Biochemist: The target is a winged helix-turn-helix domain-containing protein from Pseudomonadota: MLPSYQDLMKPVLEAAKNEEVKLSNVVDLLAERFNLSEDERTELLPSGRQAAFTNRVGWAKTYLTKAGLLDSTRRGHFVITELGQDALISGEEINNQYLKHFDDFNAFTKQKNGDSSKVEETTLQRQTKFCARPTNKSTMN

The starting design is an 81-residue minibinder: DYLAIYNFIDDNPFEFIELGQRRGFNVNDETFMSLMMAYELAEDEEEDDEAVAERVIREFLREHRMSFDDLMDIIAELLAQ

Folding the sequences together gives this model.
């Protein structure tokens, strides 16, 4: 079946590890790497506006970029950063849990979990899993 | 300028979607990423980024029956947060 956008994070990062790459070429490369059938490659999202696989590669690239693991060099092109190289060398799984180690990613995803508030700390939910000294920020709008 | 609007949406997609939905527009994660990929996958790599941003934003507005003023109202609310 189609890989998820989190399954695509490491492959997308690896595709950009040696040189600047073009996003459309990465989509094609990964479609071949995952042995997508023609039906899977052309399966559209419910809106009918975009192939589901292309959309998922887009989300993987976006999250990696916001976490600082990729650098968008010019429209449609990107390359791995030093942080991205470190992530690949670490051998760790690269998924949303891994990306939560990066402050820029956390800042980006906070809009999804609620607005930032300097004084408000309503931590109820899932971010408390770290209980690390700094965790604190969970939020509900 | 349209490129500035595009970049702001790209930096704040989830709140943009939420506010758009609250205002009655049919936008979501899927259609938002389709907008961003239309910008990123534009065929002519040498085309001016502002021109590409204008084209993709105008099509997005048309598809979602959103006026430019509607878009700017959403952006203004985001900036006030």

Where do they meet?

Structural biologist: Binder helix 3 lies along target Leu23, Asn55 and Trp59, helix 2 meets target Phe108 and Gln111, and an acidic loop faces target Lys22, Arg74 and Arg75. All structures and binding outcomes here are computed, not measured.

Biochemist: Is binding gained or reduced with Asp29Val/Thr31Gln?

Structural biologist: Predicted binding is reduced. In helix 3, Val29 packs against target Trp59, which aspartate only grazed, while Gln31 loses a faint contact with target Arg49. Two backbone hydrogen bonds to target Gln111 also disappear, perhaps outweighing the packing. The starting design remains the current lead.

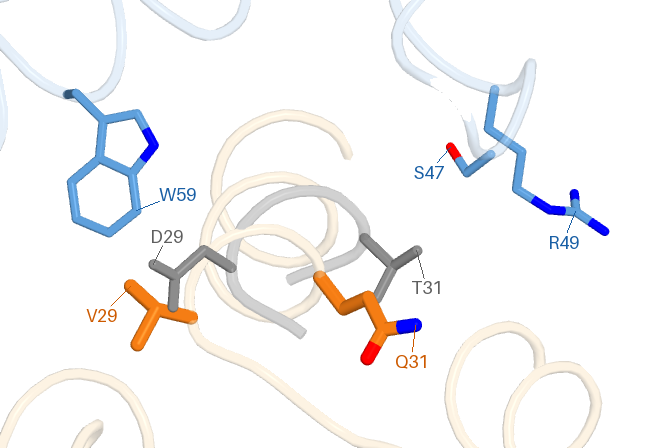
Asp29Val/Thr31Gln near target Arg49 and Trp59, with old side chains gray, new ones orange and target residues blue. Each close-up shows one of several predicted models, with close polar atoms joined by dashes; the description keeps to bonds found in a majority of the models.

Biochemist: Would Glu18Arg mature affinity?

Structural biologist: Yes, in the predictions, and it becomes the current lead. This helix 2 glutamate had no steady partner; arginine brushes target Gln111, Lys112 and Gly114. Such light contacts explain little, but the binder also shifts, gaining a backbone hydrogen bond to target Asn55 while losing one to Gln111.

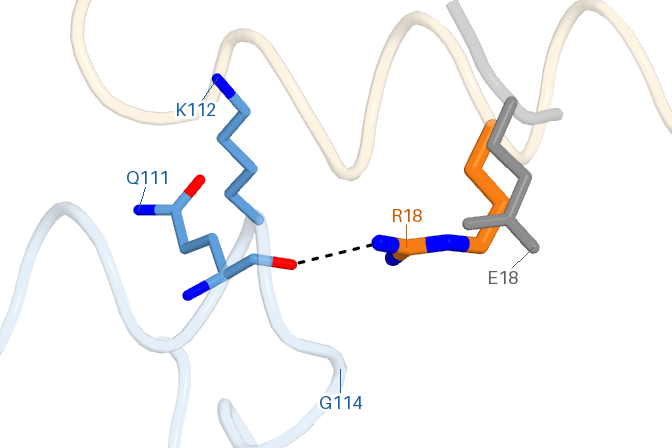
Glu18Arg beside target Gln111, Lys112 and Gly114.

Biochemist: Does Glu40Gln leave binding better or worse?

Structural biologist: Neither; modelled binding is about equal, so the lead stays. In helix 3, glutamine keeps the packing on target Leu23, loses Gly76 and replaces a salt bridge to Lys61 with a hydrogen bond. The charge seems dispensable.

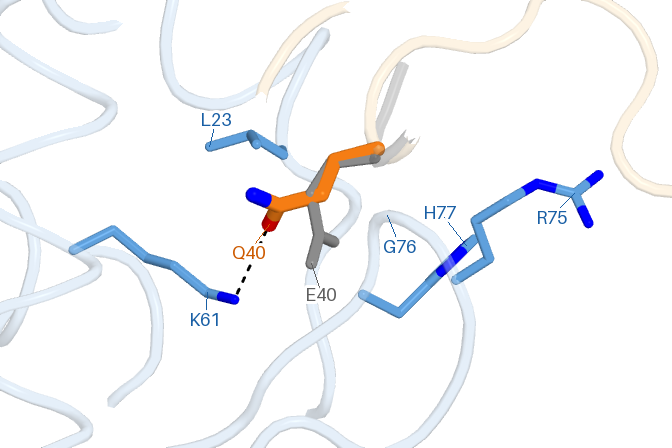
Glu40Gln among target Leu23, Lys61 and Gly76.

Biochemist: Does Asp1Ser/Glu63Trp loosen the hold on the target?

Structural biologist: No, the predicted hold is firmer, and both mutations carry forward. Neither residue at the binder's N-terminus makes steady contact. In helix 4, Trp63 gives up a salt bridge to target Arg49 but still packs there, and aromatic rings can suit arginine. Binder Phe14 regains its backbone bond to target Gln111. Neither mutation can take sole credit.

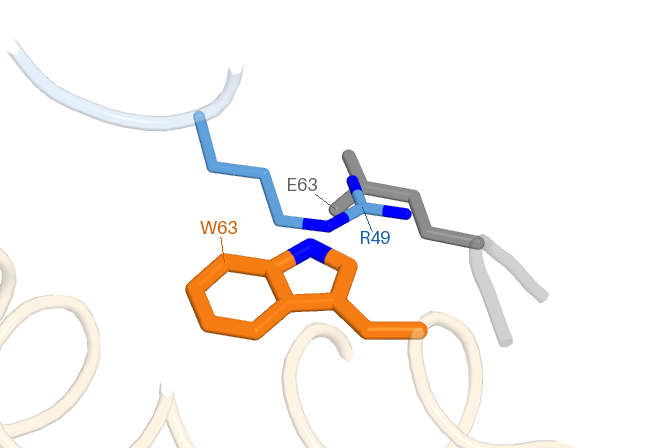
Glu63Trp against target Arg49.

Biochemist: Is Phe14Lys/Glu30Ser better, worse or a tie?

Structural biologist: Far worse, by prediction. Phe14, in helix 2, nestled among target Trp59, Tyr63, Phe108, Gln111 and Lys112; lysine manages only a hydrogen bond to the target's Thr109 backbone. In helix 3, Ser30 loses glutamate's hydrogen bonds to target Ser47. Either loss could contribute.

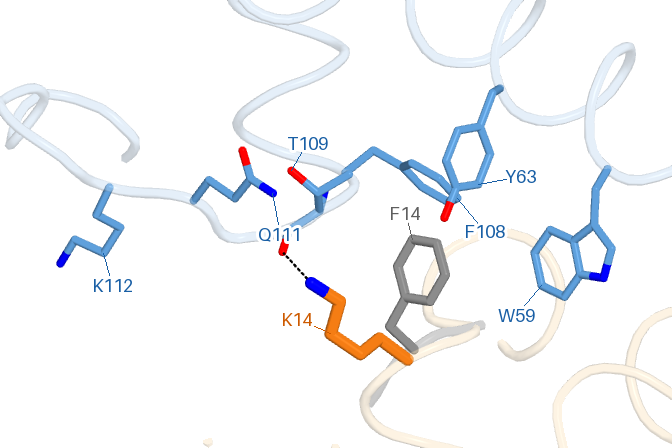
Phe14Lys near target Trp59, Tyr63, Phe108 and Thr109.

Biochemist: Does Glu15Val/Met72Gln gain or lose affinity?

Structural biologist: Neither; computed affinity is about the same, and the lead stands. In helix 2, Val15 trades a backbone hydrogen bond to target Gln111 for packing, while binder Asp11 gains such a bond. In helix 5, Gln72 newly touches target Arg133.

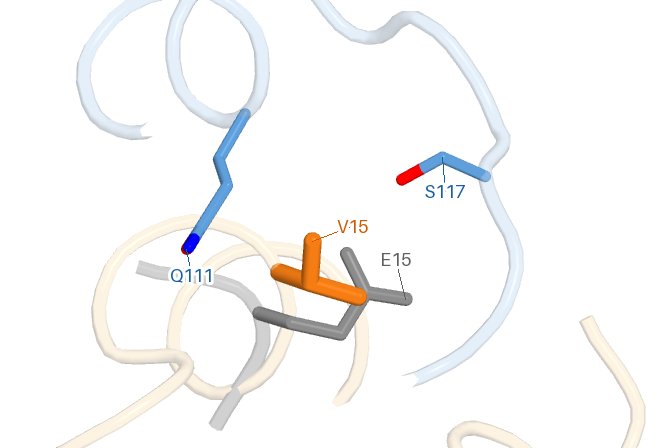
Glu15Val near target Gln111 and Ser117.

Biochemist: Is binding gained or reduced with Ser1Asp/Arg18Leu?

Structural biologist: Reduced, the predictions say. In the current lead, Arg18 hydrogen-bonds to the backbone of target Lys112, which a leucine side chain cannot do. That fits arginine's earlier benefit, though restoring Asp1 may also cost something, despite its lack of steady contacts.

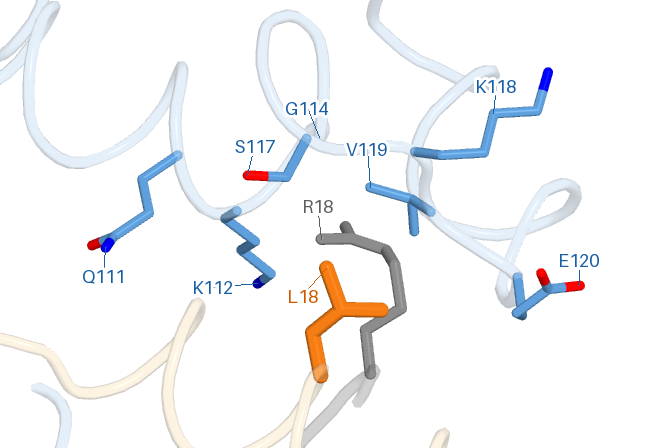
Arg18Leu near target Gln111, Lys112 and Gly114.

Biochemist: Would Phe14Ile/Trp63Gln mature affinity?

Structural biologist: No, it erodes predicted affinity. Ile14 retains target Phe108 and Lys112 but loses Trp59, Tyr63 and Gln111, while Gln63 still packs on target Arg49. I suspect a branched chain fills this aromatic site less well than a ring, though both mutations may matter.

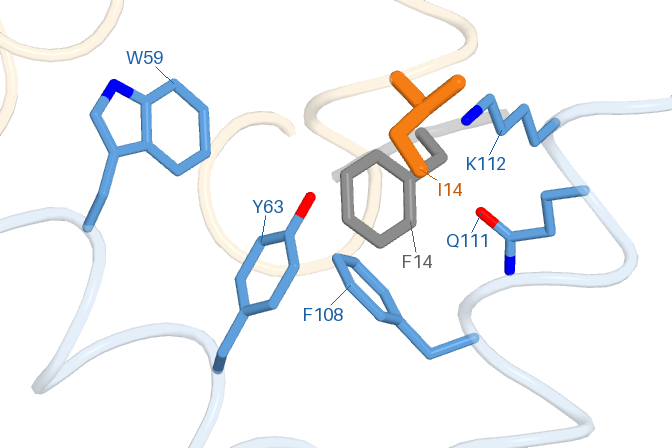
Phe14Ile among target Trp59, Tyr63, Phe108 and Lys112.

Biochemist: Does Leu41Tyr leave binding better or worse?

Structural biologist: Far worse, as modelled. This helix 3 position touches target Leu23 and Ser24 either way, but the binder moves and its Ser34 loses target Gln50. Contacts alone hardly explain so large a drop; tyrosine may be too bulky here.

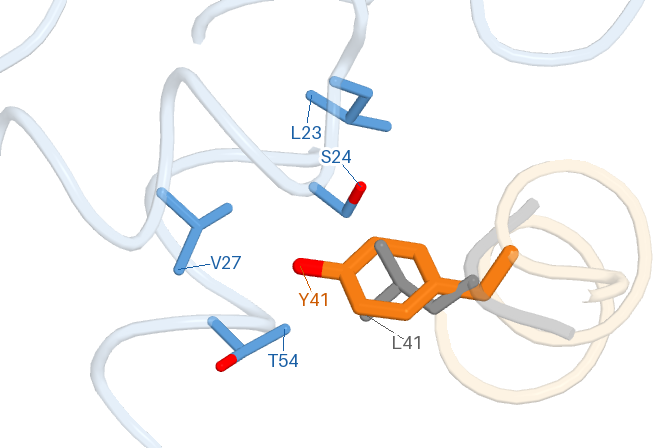
Leu41Tyr against target Leu23 and Ser24.

Biochemist: Does Pro13His/Glu45Arg loosen the hold?

Structural biologist: Yes, the predicted hold is much weaker. In helix 2, His13 leaves target Phe108 for Trp59, which binder Phe32 loses. In the acidic loop, Glu45 formed salt bridges with target Lys22 and Arg74; arginine has no steady contact. Repulsion is plausible, but losing proline could also hurt.

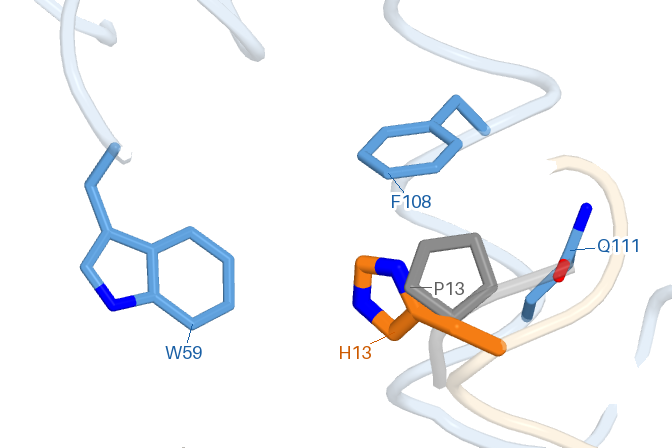
Pro13His near target Trp59 and Phe108.

Biochemist: Is Phe14His better, worse or a tie?

Structural biologist: Worse, in the predictions. Histidine keeps only target Lys112, losing all three aromatic neighbors and Gln111. This single mutation suggests the site wants a large nonpolar ring, consistent with the lysine and isoleucine variants.

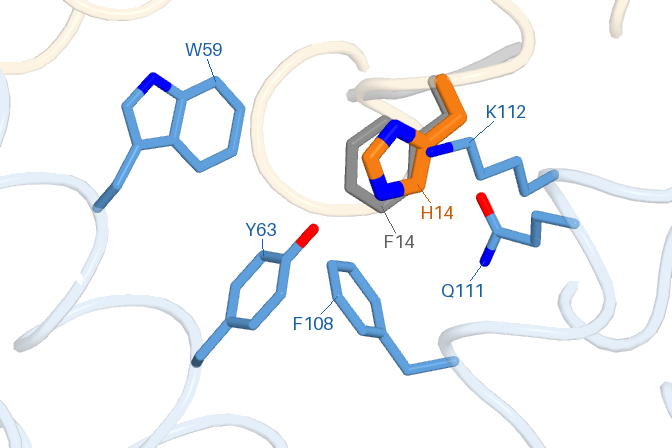
Phe14His near target Trp59, Tyr63, Phe108 and Lys112.

Biochemist: Does Glu30Val gain or lose affinity?

Structural biologist: It loses computed affinity. Valine keeps the packing on target Leu45 and the backbone bond to Asn55 but, like serine, loses Ser47. New polar contacts elsewhere don't compensate, so glutamate's reach and hydrogen bonding probably help.

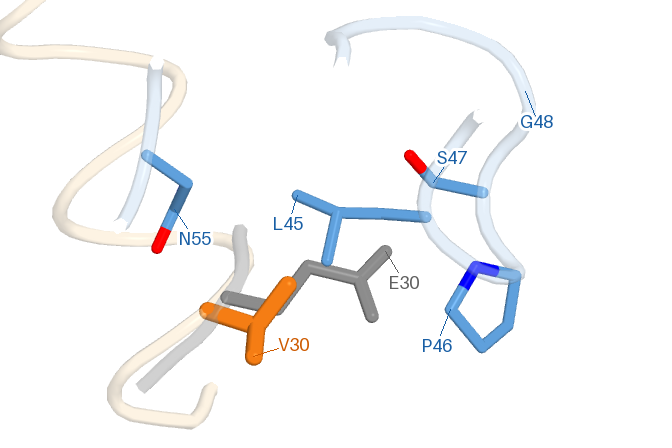
Glu30Val beside target Leu45, Ser47 and Asn55.

Biochemist: Is binding gained or reduced with Trp63Glu/Leu79Arg?

Structural biologist: Neither; predicted binding barely changes, and the lead stays. Glu63 restores the salt bridge to target Arg49, while Arg79, in helix 5, loses leucine's packing on target Phe130. The effects may cancel, or both may be small; tryptophan doesn't look essential.

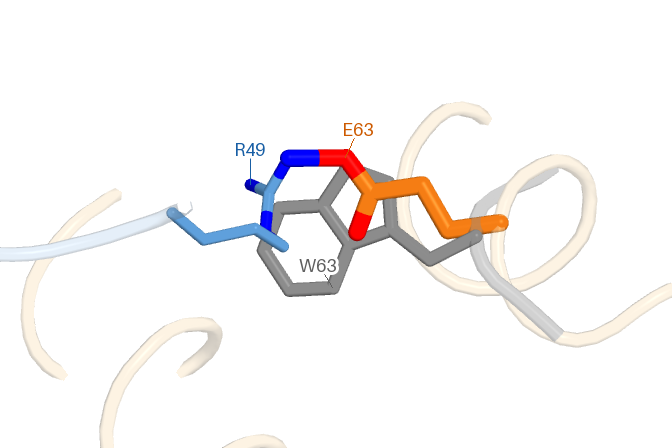
Trp63Glu against target Arg49.

Biochemist: Would Asp29Glu/Ser34Glu mature affinity?

Structural biologist: Yes, predicted affinity rises, making this the current lead. Glu29 keeps its packing on target Trp59, adding a backbone hydrogen bond there and a salt bridge to Lys112. Ser34 touched only target Gln50; Glu34 also packs on Leu45, hydrogen-bonds to Ser47 and pairs with Arg49. Longer acids seem to reach the positive charges flanking helix 3, though their shares are unknown.

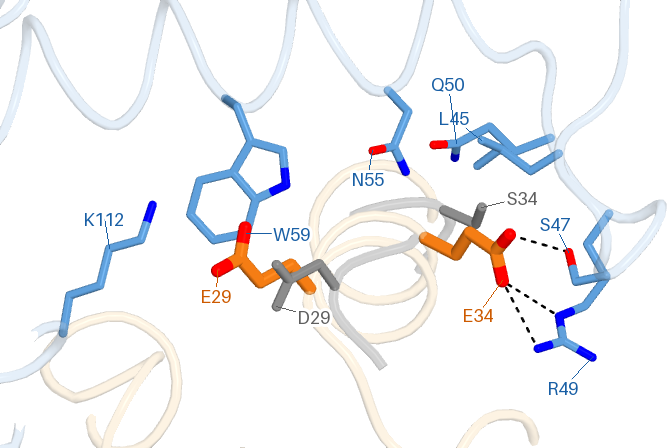
Asp29Glu/Ser34Glu with target Ser47, Arg49, Trp59 and Lys112.

Biochemist: Does Asn12Tyr leave binding better or worse?

Structural biologist: Neither; it is predicted to roughly match the lead, which stays. This loop residue keeps its hydrogen bond to the target's Glu120 backbone and exchanges Val119 for Gln111 and Thr123. Added contacts need not bring added affinity.

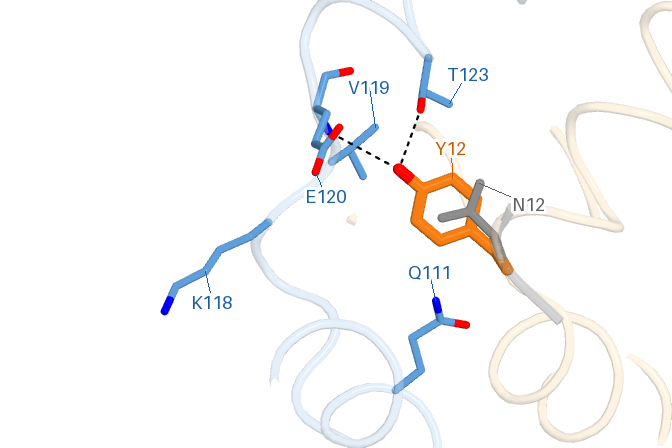
Asn12Tyr near target Gln111, Val119, Glu120 and Thr123.

Biochemist: Does Ile5Ala/Leu79Ala loosen the hold?

Structural biologist: Yes, the modelled hold weakens. From helices 1 and 5, both original residues packed on target Phe130; neither alanine does. Helix 3 also loses backbone bonds to target Trp59 and Asn55. Since the Leu79Arg variant was tolerated, losing Ile5, or both together, may be what hurts.

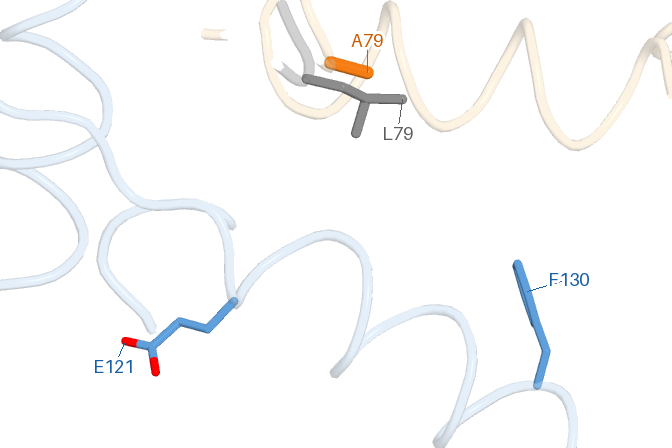
Leu79Ala near target Glu121 and Phe130.

Biochemist: Is Met33Gly/Tyr39Phe better, worse or a tie?

Structural biologist: A predicted tie, so neither is kept. In helix 3, glycine gives up most of methionine's packing on target Asn55, Gly58 and Trp59, but binder Met36 now meets Trp59, perhaps compensating. Phe39 packs on target Arg75 as tyrosine did.

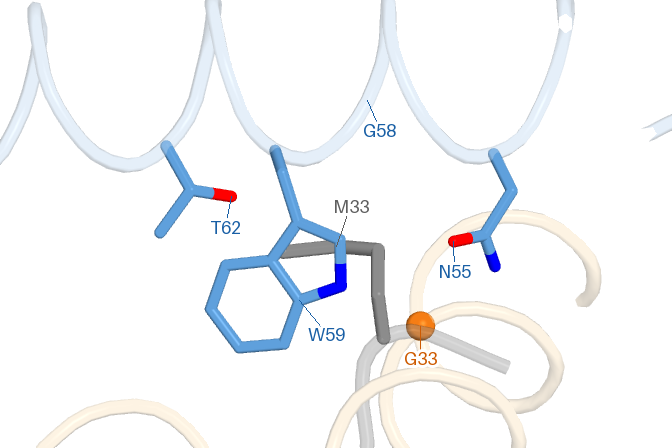
Met33Gly facing target Asn55, Gly58 and Trp59.

Biochemist: Does Met33Gly/Leu61Met gain or lose affinity?

Structural biologist: Neither; computed affinity holds roughly level, leaving the lead unchanged. Position 61, in helix 4, has no steady target contact either way. Binder Met36 again reaches target Trp59, and binder Asp10 pairs with target Lys66, so Met33 appears replaceable.

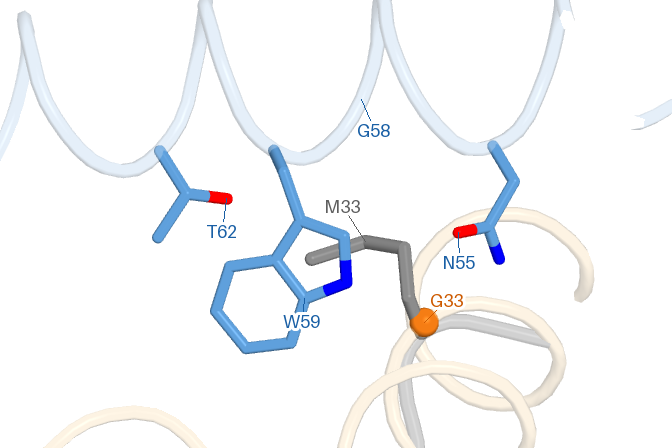
Met33Gly near target Asn55, Trp59 and Thr62.

Biochemist: Which design is best overall?

Structural biologist: The one carrying Asp1Ser/Glu18Arg/Asp29Glu/Ser34Glu/Glu63Trp, predicted to bind far better than the start, with a confidently modelled interface: SYLAIYNFIDDNPFEFIRLGQRRGFNVNEETFMELMMAYELAEDEEEDDEAVAERVIREFLRWHRMSFDDLMDIIAELLAQ

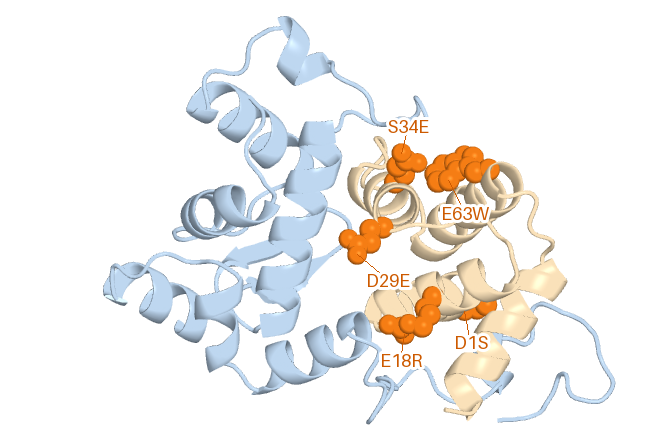
The final complex, with target pale blue, binder pale orange and side chains that differ from the start as orange spheres.

Biochemist: What does this target want from a binder?

Structural biologist: The predictions favor Phe14 among the target's aromatic residues, Leu41 against target Leu23 and Ser24, and Arg18 reaching the target backbone around Lys112. Along helix 3 they favor glutamate at 30, and at 29 and 34 together, facing target Lys112 and Arg49. Paired mutations also suggest keeping Pro13, an acid at 45, and hydrophobic bulk from Ile5 and Leu79 against target Phe130.

Binder positions 12, 33, 40 and 63 look more forgiving. The predictions disfavor polar or smaller side chains at 14, a short one at 30, a bulky ring at 41 and, less certainly, positive charge at 45, facing target Lys22 and Arg74.